A binder for this site had to cope with two kinds of chemistry side by side: an oily stretch of aromatic and aliphatic side chains, and a cluster of positively charged arginines. Nonpolar surface favors being shielded from water, while charged groups resist burial unless they find a partner. The target was a DUF2867 domain-containing protein from Actinokineospora, possibly just one domain of it, and the binder was a three-helix miniprotein of 94 residues. Every structure here was computed, and every statement about binding came from a predicted interface score, with nothing measured.

Target sequence: MENELFGRPGRYAMRVDVPARGARLDLDGLGGDLCWYGLAWLWRLRILIGRLFGERLRLHRPDAVTVGSTVDWWTVASVDDTHLVLHTDQWFTGEAWLGYRIEDGVLTQVGALRPNGVIGRVYWWAVYPIHFVVFRVMARRQARRSR

Starting binder sequence: GSSLSEEDLEALLAWYSIVLRAIAEEGGNVEVVEAVLELYAEVLARVIEEFREEVEEEEEDEEDEVAERYLRALLSLVESALEIARARRRRAAQ

Here is the predicted structure of the unmutated complex.
């Protein structure tokens, strides 16, 4: 599962590698607000756009980040001190994964989408340049939080 | 890390240029087209500003420079399309 996500990125995937400050992920403070992502206002806009397509995304901070925990609209698919894989099927654009892994002083972030038909494909490419920048902000934020 | 190559990003910008120009010239309700392009430009400008703030706290790398450059290029394309839509609206008002 995690090996597939962190392997070669497919067409609807984006990978960013940044230097990590520490060797372990900081799992505290995930969910419940949009600040842990970075660019909170843009995520609010994304949530509003999704409502036009019938989405009803909710924020949620779990008591503990373990497999099966809910972090906002994500479900924790796998986790330990050095990796985290989040999954959602709540997006109008398709199924999505967000993964983090720290290895050899490098934090790797991967986002992947299994598009929901034409709408998912169009959305992915329409927002790609913004997504490219957003993805780097998110990765840098997690790298700074590493321990 | 890597995403699309610079050649791929340039091809994508070329597609955006064609699509944005077509929308600005041929889009249905010109007032709606203008409003959407204005919002998109404001969103892009704010994303660029906040990205710069994030990278000023740390050492900037080559991928940061590429990301900002292509986002600024997209903003320029949107601004050009917006001017086309505004000119179209002014002609319709005469």
């Amino acid at each position: 599962m995690e090996n597939e996500l962190f392997g070669r990125p497919g067409r609807y995937a984006m990978r960013v590698d940044v230097p990590a400050r520490g060797a372990r992920l900081d799992l505290d403070g995930l969910g419940g607000d949009l600040c842990w992502y970075g660019l909170a206002w843009l995520w609010r806009l994304r949530i509003l756009i999704g409502r036009l397509f019938g989405e009803r995304l909710r924020l949620h901070r779990p008591d503990a980040v373990t497999v099966g925990s809910t972090v906002d609209w994500w479900t924790v698919a796998s986790v330990d001190d050095t990796h985290l894989v989040l999954h959602t099927d709540q997006w109008f654009t398709g199924e999505a994964w967000l993964g983090y892994r720290i290895e050899d002083g490098v934090l790797t972030q991967v986002g992947a989408l299994r598009p929901n038909g034409v709408i998912g494909r169009v959305y992915w490419w329409a927002v790609y340049p913004i997504h490219f920048v957003v993805f780097r902000v998110m990765a840098r934020r997690q790298a700074r939080r590493s321990r | 890390g890597s995403s699309l190559s610079e050649e791929d990003l340039e091809a994508l910008l070329a597609w955006y240029s064609i699509v944005l120009r077509a929308i600005a010239e041929e889009g249905g309700n010109v007032e709606v087209v203008e409003a959407v392009l204005e919002l998109y430009a404001e969103v892009l400008a704010r994303v660029i500003e906040e990205f710069r703030e994030e990278v000023e706290e740390e050492e900037e790398d080559e991928e940061d420079e590429v990301a900002e450059r292509y986002l600024r290029a997209l903003l320029s394309l949107v601004e050009s399309a917006l001017e086309i839509a505004r000119a179209r609206r002014r002609r319709a008002a005469q």

In the starting model, the binder's helices lay against the target's helical stretch from Trp125 to Val137, with helix 2 also reaching target Leu39 and Trp41. Acidic binder residues between positions 54 and 64 faced the target's arginines. Each step made one or more replacements in the incumbent, the best design up to that point, and was compared with it.

The first step combined R46E, F51Y and E59Q, and the result was predicted to bind worse. Binder Arg46 had rested on target Trp41 and binder Phe51 on target Val133, both from helix 2, while the loop residue Glu59 only grazed target Arg140. The variant could not be placed on the target with confidence, so its contacts offered no explanation. The starting design remained the incumbent.

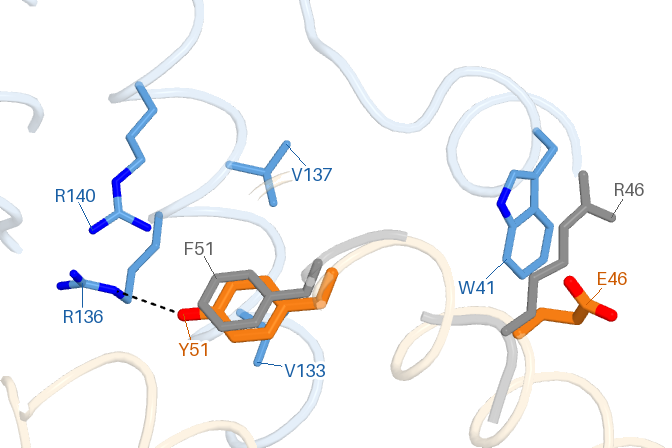
F51Y and R46E near target Trp41, Val133 and Arg136, with old side chains in gray, new ones in orange and target residues in blue. Each close-up shows one of several predicted models, with close polar atoms joined by dashes; the text counts only contacts that most of the models share.

Step 2 introduced L4P, A67L and Y70F, which together were far superior by the score. In the binder's N-terminal loop, Leu4 had touched target Tyr128, whereas proline met target Phe132. In helix 3, leucine kept alanine's contact with Phe132 using a larger side chain, and Phe70 settled against target Pro129 and Phe132, where tyrosine had made no lasting contact. Binder Leu9 also reached Phe132. A fuller nonpolar enclosure of that ring probably outweighed the contacts lost elsewhere, though no single replacement could be credited. All three were carried forward.

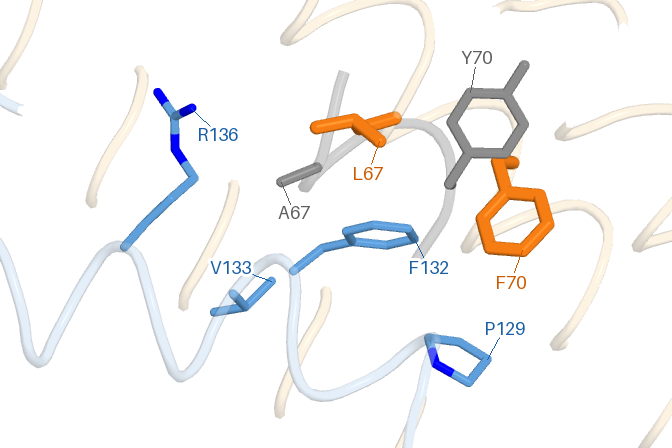
A67L and Y70F beside target Pro129, Phe132, Val133 and Arg136.

S2N, tried alone in step 3, left predicted binding about the same. Serine in the binder's N-terminal loop had barely brushed target Arg15, and the longer asparagine lay against target Pro9 and Arg15. Such contact from a presumably mobile chain end seemed to count for little, and the replacement was not adopted.

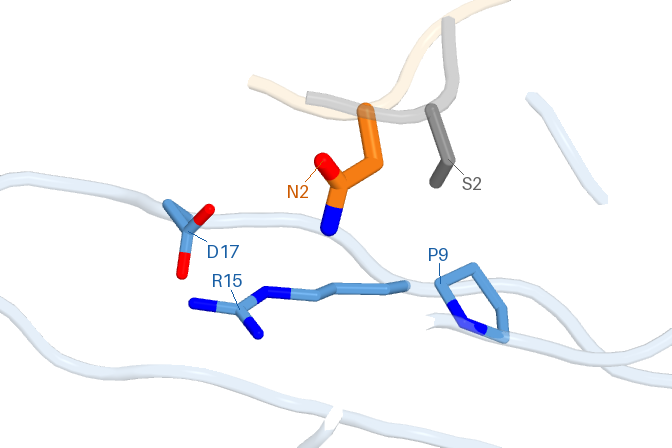
S2N with target Pro9, Arg15 and Asp17.

With L9R, Y40L and F51N, step 4 was inferior by the score. Arginine in helix 1 gave up the contact that binder Leu9 had made with target Phe132, and binder Phe70 lost that ring too. In helix 2, Tyr40 had hydrogen-bonded to the backbone of target Ala126 and touched target Ile130; leucine, which has no hydroxyl, did neither. Asn51 still met target Val133. Either the thinner cover on Phe132 or the missing hydrogen bond could have mattered, and the incumbent stood.

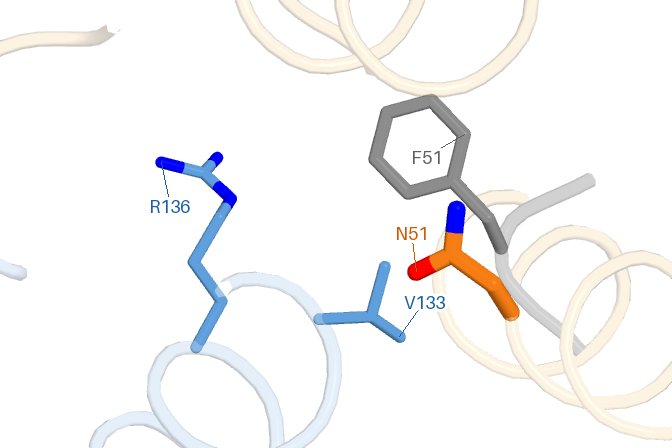
F51N next to target Val133 and Arg136.

Step 5 made the single replacement V47Y and was predicted to bind far worse. Binder Val47, in helix 2, had fitted against target Trp41 and Val133. With tyrosine there, no reliable binding arrangement emerged. The likeliest reading was that a space suited to a small branched side chain could not take a phenol ring, so valine stayed.

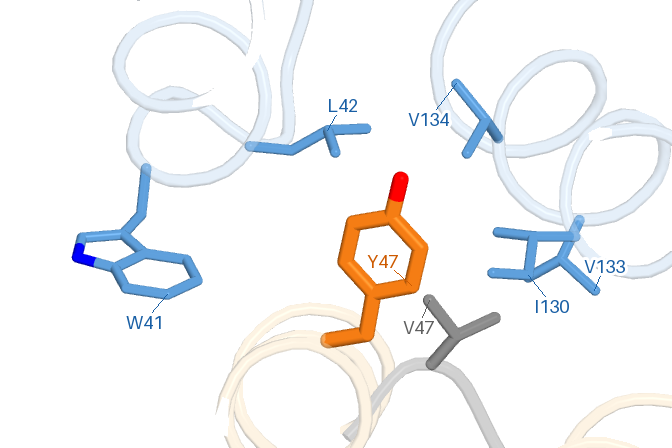
V47Y among target Trp41, Leu42, Ile130, Val133 and Val134.

In step 6, L74F gave a design that was predicted to bind better. Both leucine and phenylalanine at this helix 3 position lay on target Pro129, but an aromatic face can stack against a proline ring, which may explain the gain. Binder Leu71 lost its own contact with Pro129, and binder Val43 picked up target Trp41. This design became the incumbent.

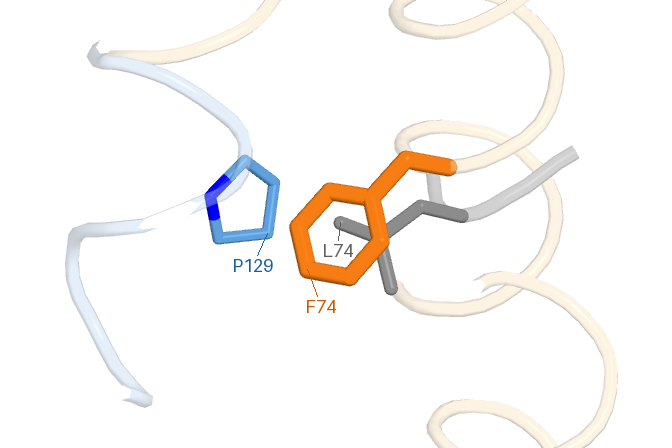
L74F beside target Pro129.

D64L, the only change in step 7, was far inferior by the score. Binder Asp64 in helix 3 had formed salt bridges with target Arg136 and Arg140. Leucine touched the same arginines but could not balance their charge, and the bridge from binder Asp61 to Arg136 disappeared as well. New contacts elsewhere did not compensate, which suggested that this spot called for a carboxylate. Aspartate was retained.

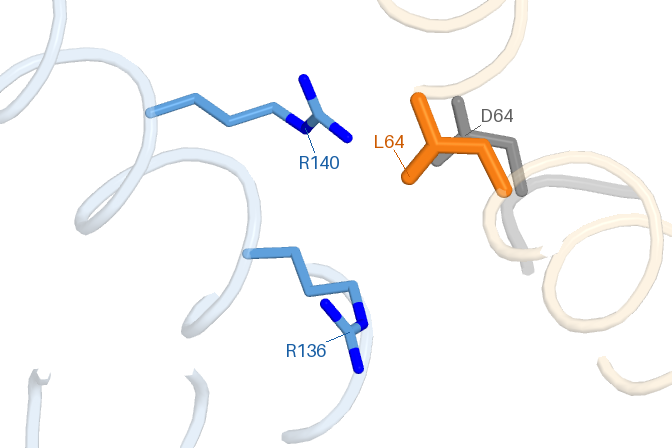
D64L facing target Arg136 and Arg140.

Step 8 brought together L44E, D61Y and F74Q, and predicted binding was far worse. Glutamate in helix 2 put a charge against target Ile130, where leucine had been a nonpolar match. Tyrosine in the loop before helix 3 traded aspartate's salt bridge with target Arg136 for contact with target Val18, Pro19 and Arg140. Glutamine still reached target Pro129, but without an aromatic face. Each was a plausible liability, and none was kept.

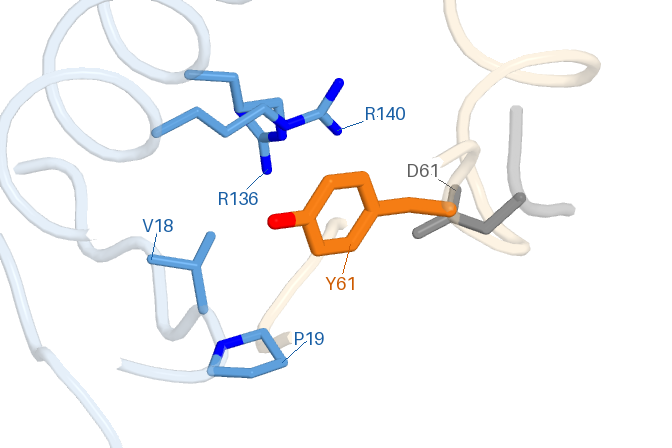
D61Y with target Val18, Pro19, Arg136 and Arg140.

The ninth step, G1S with S2N and W15E, was superior by the score. Binder Asn2 hydrogen-bonded to target Asp17, where serine had held no stable contact. Position 1 stayed free of the target, and glutamate in helix 1 dropped the faint contact of binder Trp15 with target Trp125. Binder Tyr40 regained target Ile130. Since S2N alone had made no difference on an earlier incumbent, the gain could not be assigned to asparagine by itself. The three replacements passed into the new incumbent.

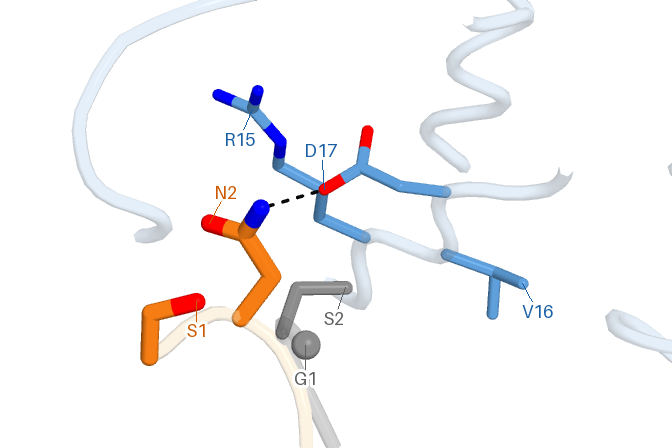
S2N and G1S near target Arg15, Val16 and Asp17.

Step 10 tried P4A, L9K and F51Y, and the variant was predicted to bind worse. Alanine and lysine both kept the contacts that binder Pro4 and Leu9 had made with target Phe132. Tyr51 added target Val137 to phenylalanine's partners, Val133 and Arg136, while binder Tyr40 slipped off target Ile130. The contacts did little to explain the decline, although a looser loop or a charge beside Phe132 might have contributed. The incumbent was unchanged.

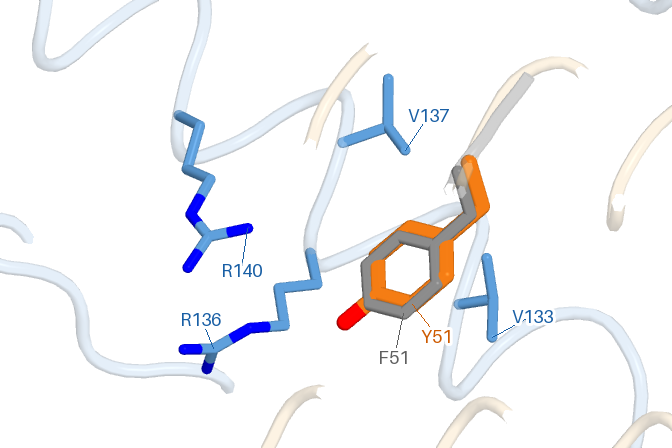
F51Y with target Val133, Arg136, Val137 and Arg140.

The set F51L, F74H and L82A in step 11 proved far inferior by the score. Leucine in helix 2 kept target Val133 but, unlike phenylalanine, fell short of target Arg136. Histidine remained on target Pro129 with a smaller, more polar ring. Binder position 82 in helix 3 was off the interface in both forms, so any effect there was probably on the fold. Binder Leu12 also lost target Phe132, and the set was discarded.

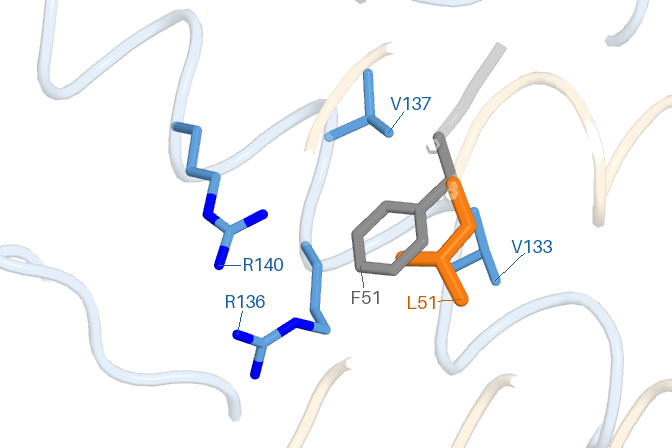
F51L near target Val133, Arg136, Val137 and Arg140.

L44V, E50V and L71F made up step 12, which was predicted to bind far worse. The shorter Val44 still touched target Ile130. Val50, also in helix 2, stayed on target Leu39 and Trp41 but could not make glutamate's hydrogen bond to the tryptophan. In helix 3, Phe71 spread from leucine's partner, target Val133, onto Pro129 and Ile130. The missing hydrogen bond or crowding by the new ring may have been responsible, and the incumbent held.

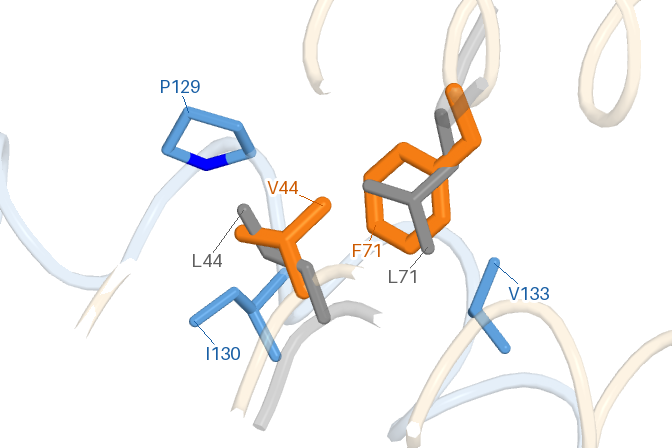
L71F and L44V against target Pro129, Ile130 and Val133.

Step 13 paired L71F with N2I and L12F; by the score, it was far inferior. Isoleucine forfeited the hydrogen bond from binder Asn2 to target Asp17. Phe12 in helix 1 met target Tyr128 and Phe132 just as leucine had, and Phe71 again added target Pro129 and Ile130 to its contact with Val133. Touching more residues evidently did not guarantee a better fit, although position 71 was never varied alone. Nothing was carried forward.

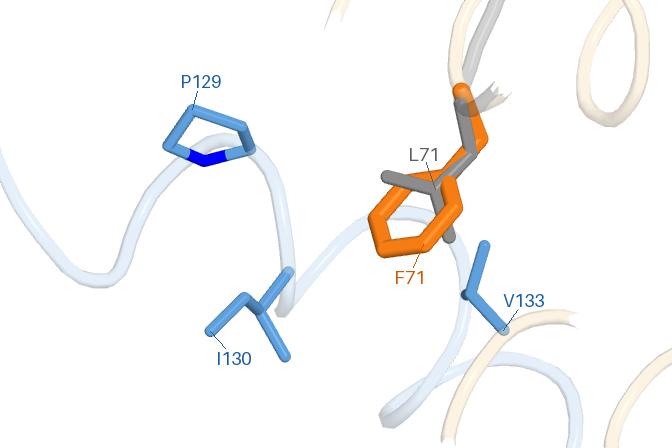
L71F alongside target Pro129, Ile130 and Val133.

Y16R, Y40H and R46L followed in step 14 and were predicted to bind far worse. Arginine in helix 1 preserved tyrosine's hydrogen bond to the backbone of target Trp125 and its contacts with Trp125 and Pro129, but brought a charge to a nonpolar patch. His40 lost tyrosine's hold on target Ala126 and Ile130. Leu46 stayed on target Trp41 as arginine had, yet binder Val43 and Glu50 no longer packed against that ring. Helix 2 appeared less well seated, and the incumbent remained.

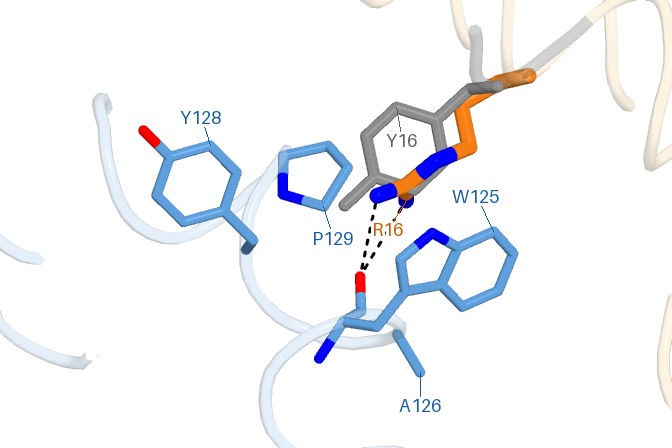
Y16R with target Trp125, Ala126, Tyr128 and Pro129.

Step 15, comprising E50M, F70H and L71V, came out far inferior by the score. Methionine touched target Leu39 and Val137 but abandoned Trp41, to which glutamate had hydrogen-bonded. His70 left target Pro129 and Phe132, which phenylalanine had covered, while the smaller Val71 kept target Val133. Weaker engagement of the target's rings was a likely cause, and these replacements were dropped.

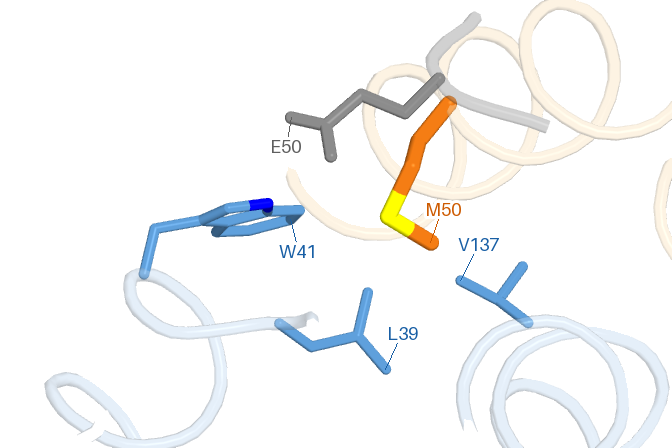
E50M near target Leu39, Trp41 and Val137.

For step 16 the replacements were V43L, L67D and F74H, and the design was predicted to bind far worse. Leu43 in helix 2 extended beyond target Trp41 to Leu45 and Ile130, while binder Val47 lost Trp41. Asp67 gained a salt bridge with target Arg136 but placed its charge against target Phe132 and Val133, where leucine had offered Phe132 a nonpolar surface. Histidine again stood in for phenylalanine on target Pro129. The new bridge apparently could not repay these changes, so the incumbent stayed.

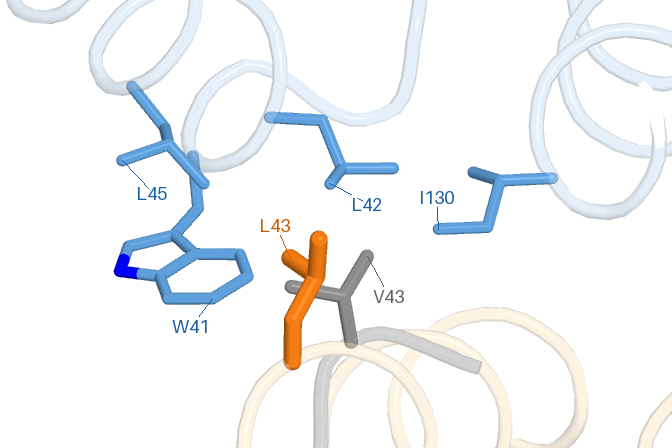
V43L among target Trp41, Leu42, Leu45 and Ile130.

Step 17 tested S3A, which was about level with the incumbent by the score. Neither serine nor alanine in the binder's N-terminal loop held a steady contact with the target, so the hydroxyl seemed dispensable. Binder Glu54 lost touch with target Val137 at no evident cost. The replacement was not taken up.

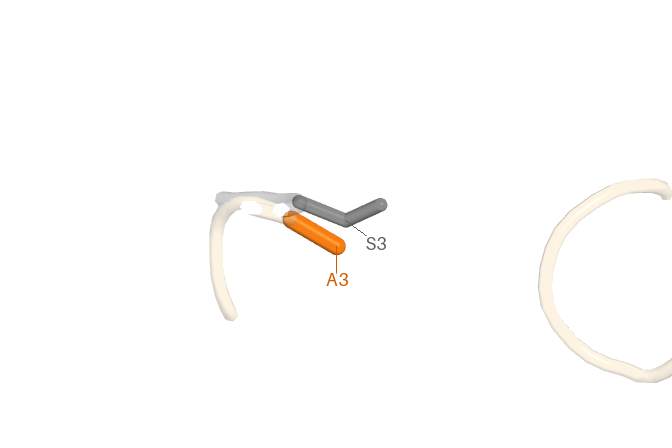
S3A, with no target residue close enough to be drawn.

The best design overall was the one from step 9, carrying G1S, S2N, L4P, W15E, A67L, Y70F and L74F. It was predicted to bind far better than the starting design, and its interface was modelled with confidence.

Final binder sequence: SNSPSEEDLEALLAEYSIVLRAIAEEGGNVEVVEAVLELYAEVLARVIEEFREEVEEEEEDEEDEVLERFLRAFLSLVESALEIARARRRRAAQ

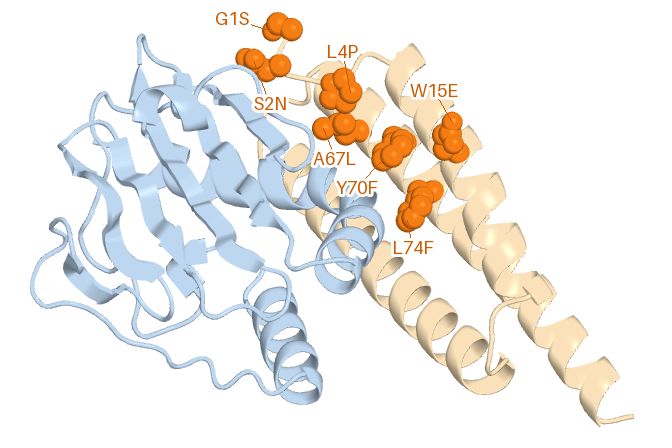
The whole final complex, with the target in pale blue, the binder in pale orange and side chains that differ from the start as orange spheres.

Taken together, the predictions favored nonpolar cover for the target's oily stretch. Binder Pro4, Leu9, Leu12, Leu67 and Phe70 surrounded target Phe132, and binder Tyr16, Phe70 and Phe74 covered target Pro129. Binder Val43, Leu44, Val47, Phe51 and Leu71 lined the surface formed by target Trp41, Ile130 and Val133. Size mattered in both directions: single replacements favored phenylalanine over leucine at position 74, but valine over tyrosine at position 47.

The favored polar groups each had a specific partner. Binder Tyr16 and Tyr40 hydrogen-bonded to the target backbone at Trp125 and Ala126, binder Glu50 to target Trp41, and binder Asn2 to target Asp17. Carboxylates at binder positions 54, 58, 61, 63 and 64 paired with target Arg136, Arg140 and Arg144, with the clearest evidence for Asp64.

The predictions argued most directly against a bulky ring at binder position 47 and a nonpolar side chain in place of Asp64. Less certainly, because the replacements came in groups, they disfavored charged or polar residues at positions 9, 44, 67, 70 and 74, the loss of Tyr40 or Glu50, and the alternatives tried for Phe51 and Leu71.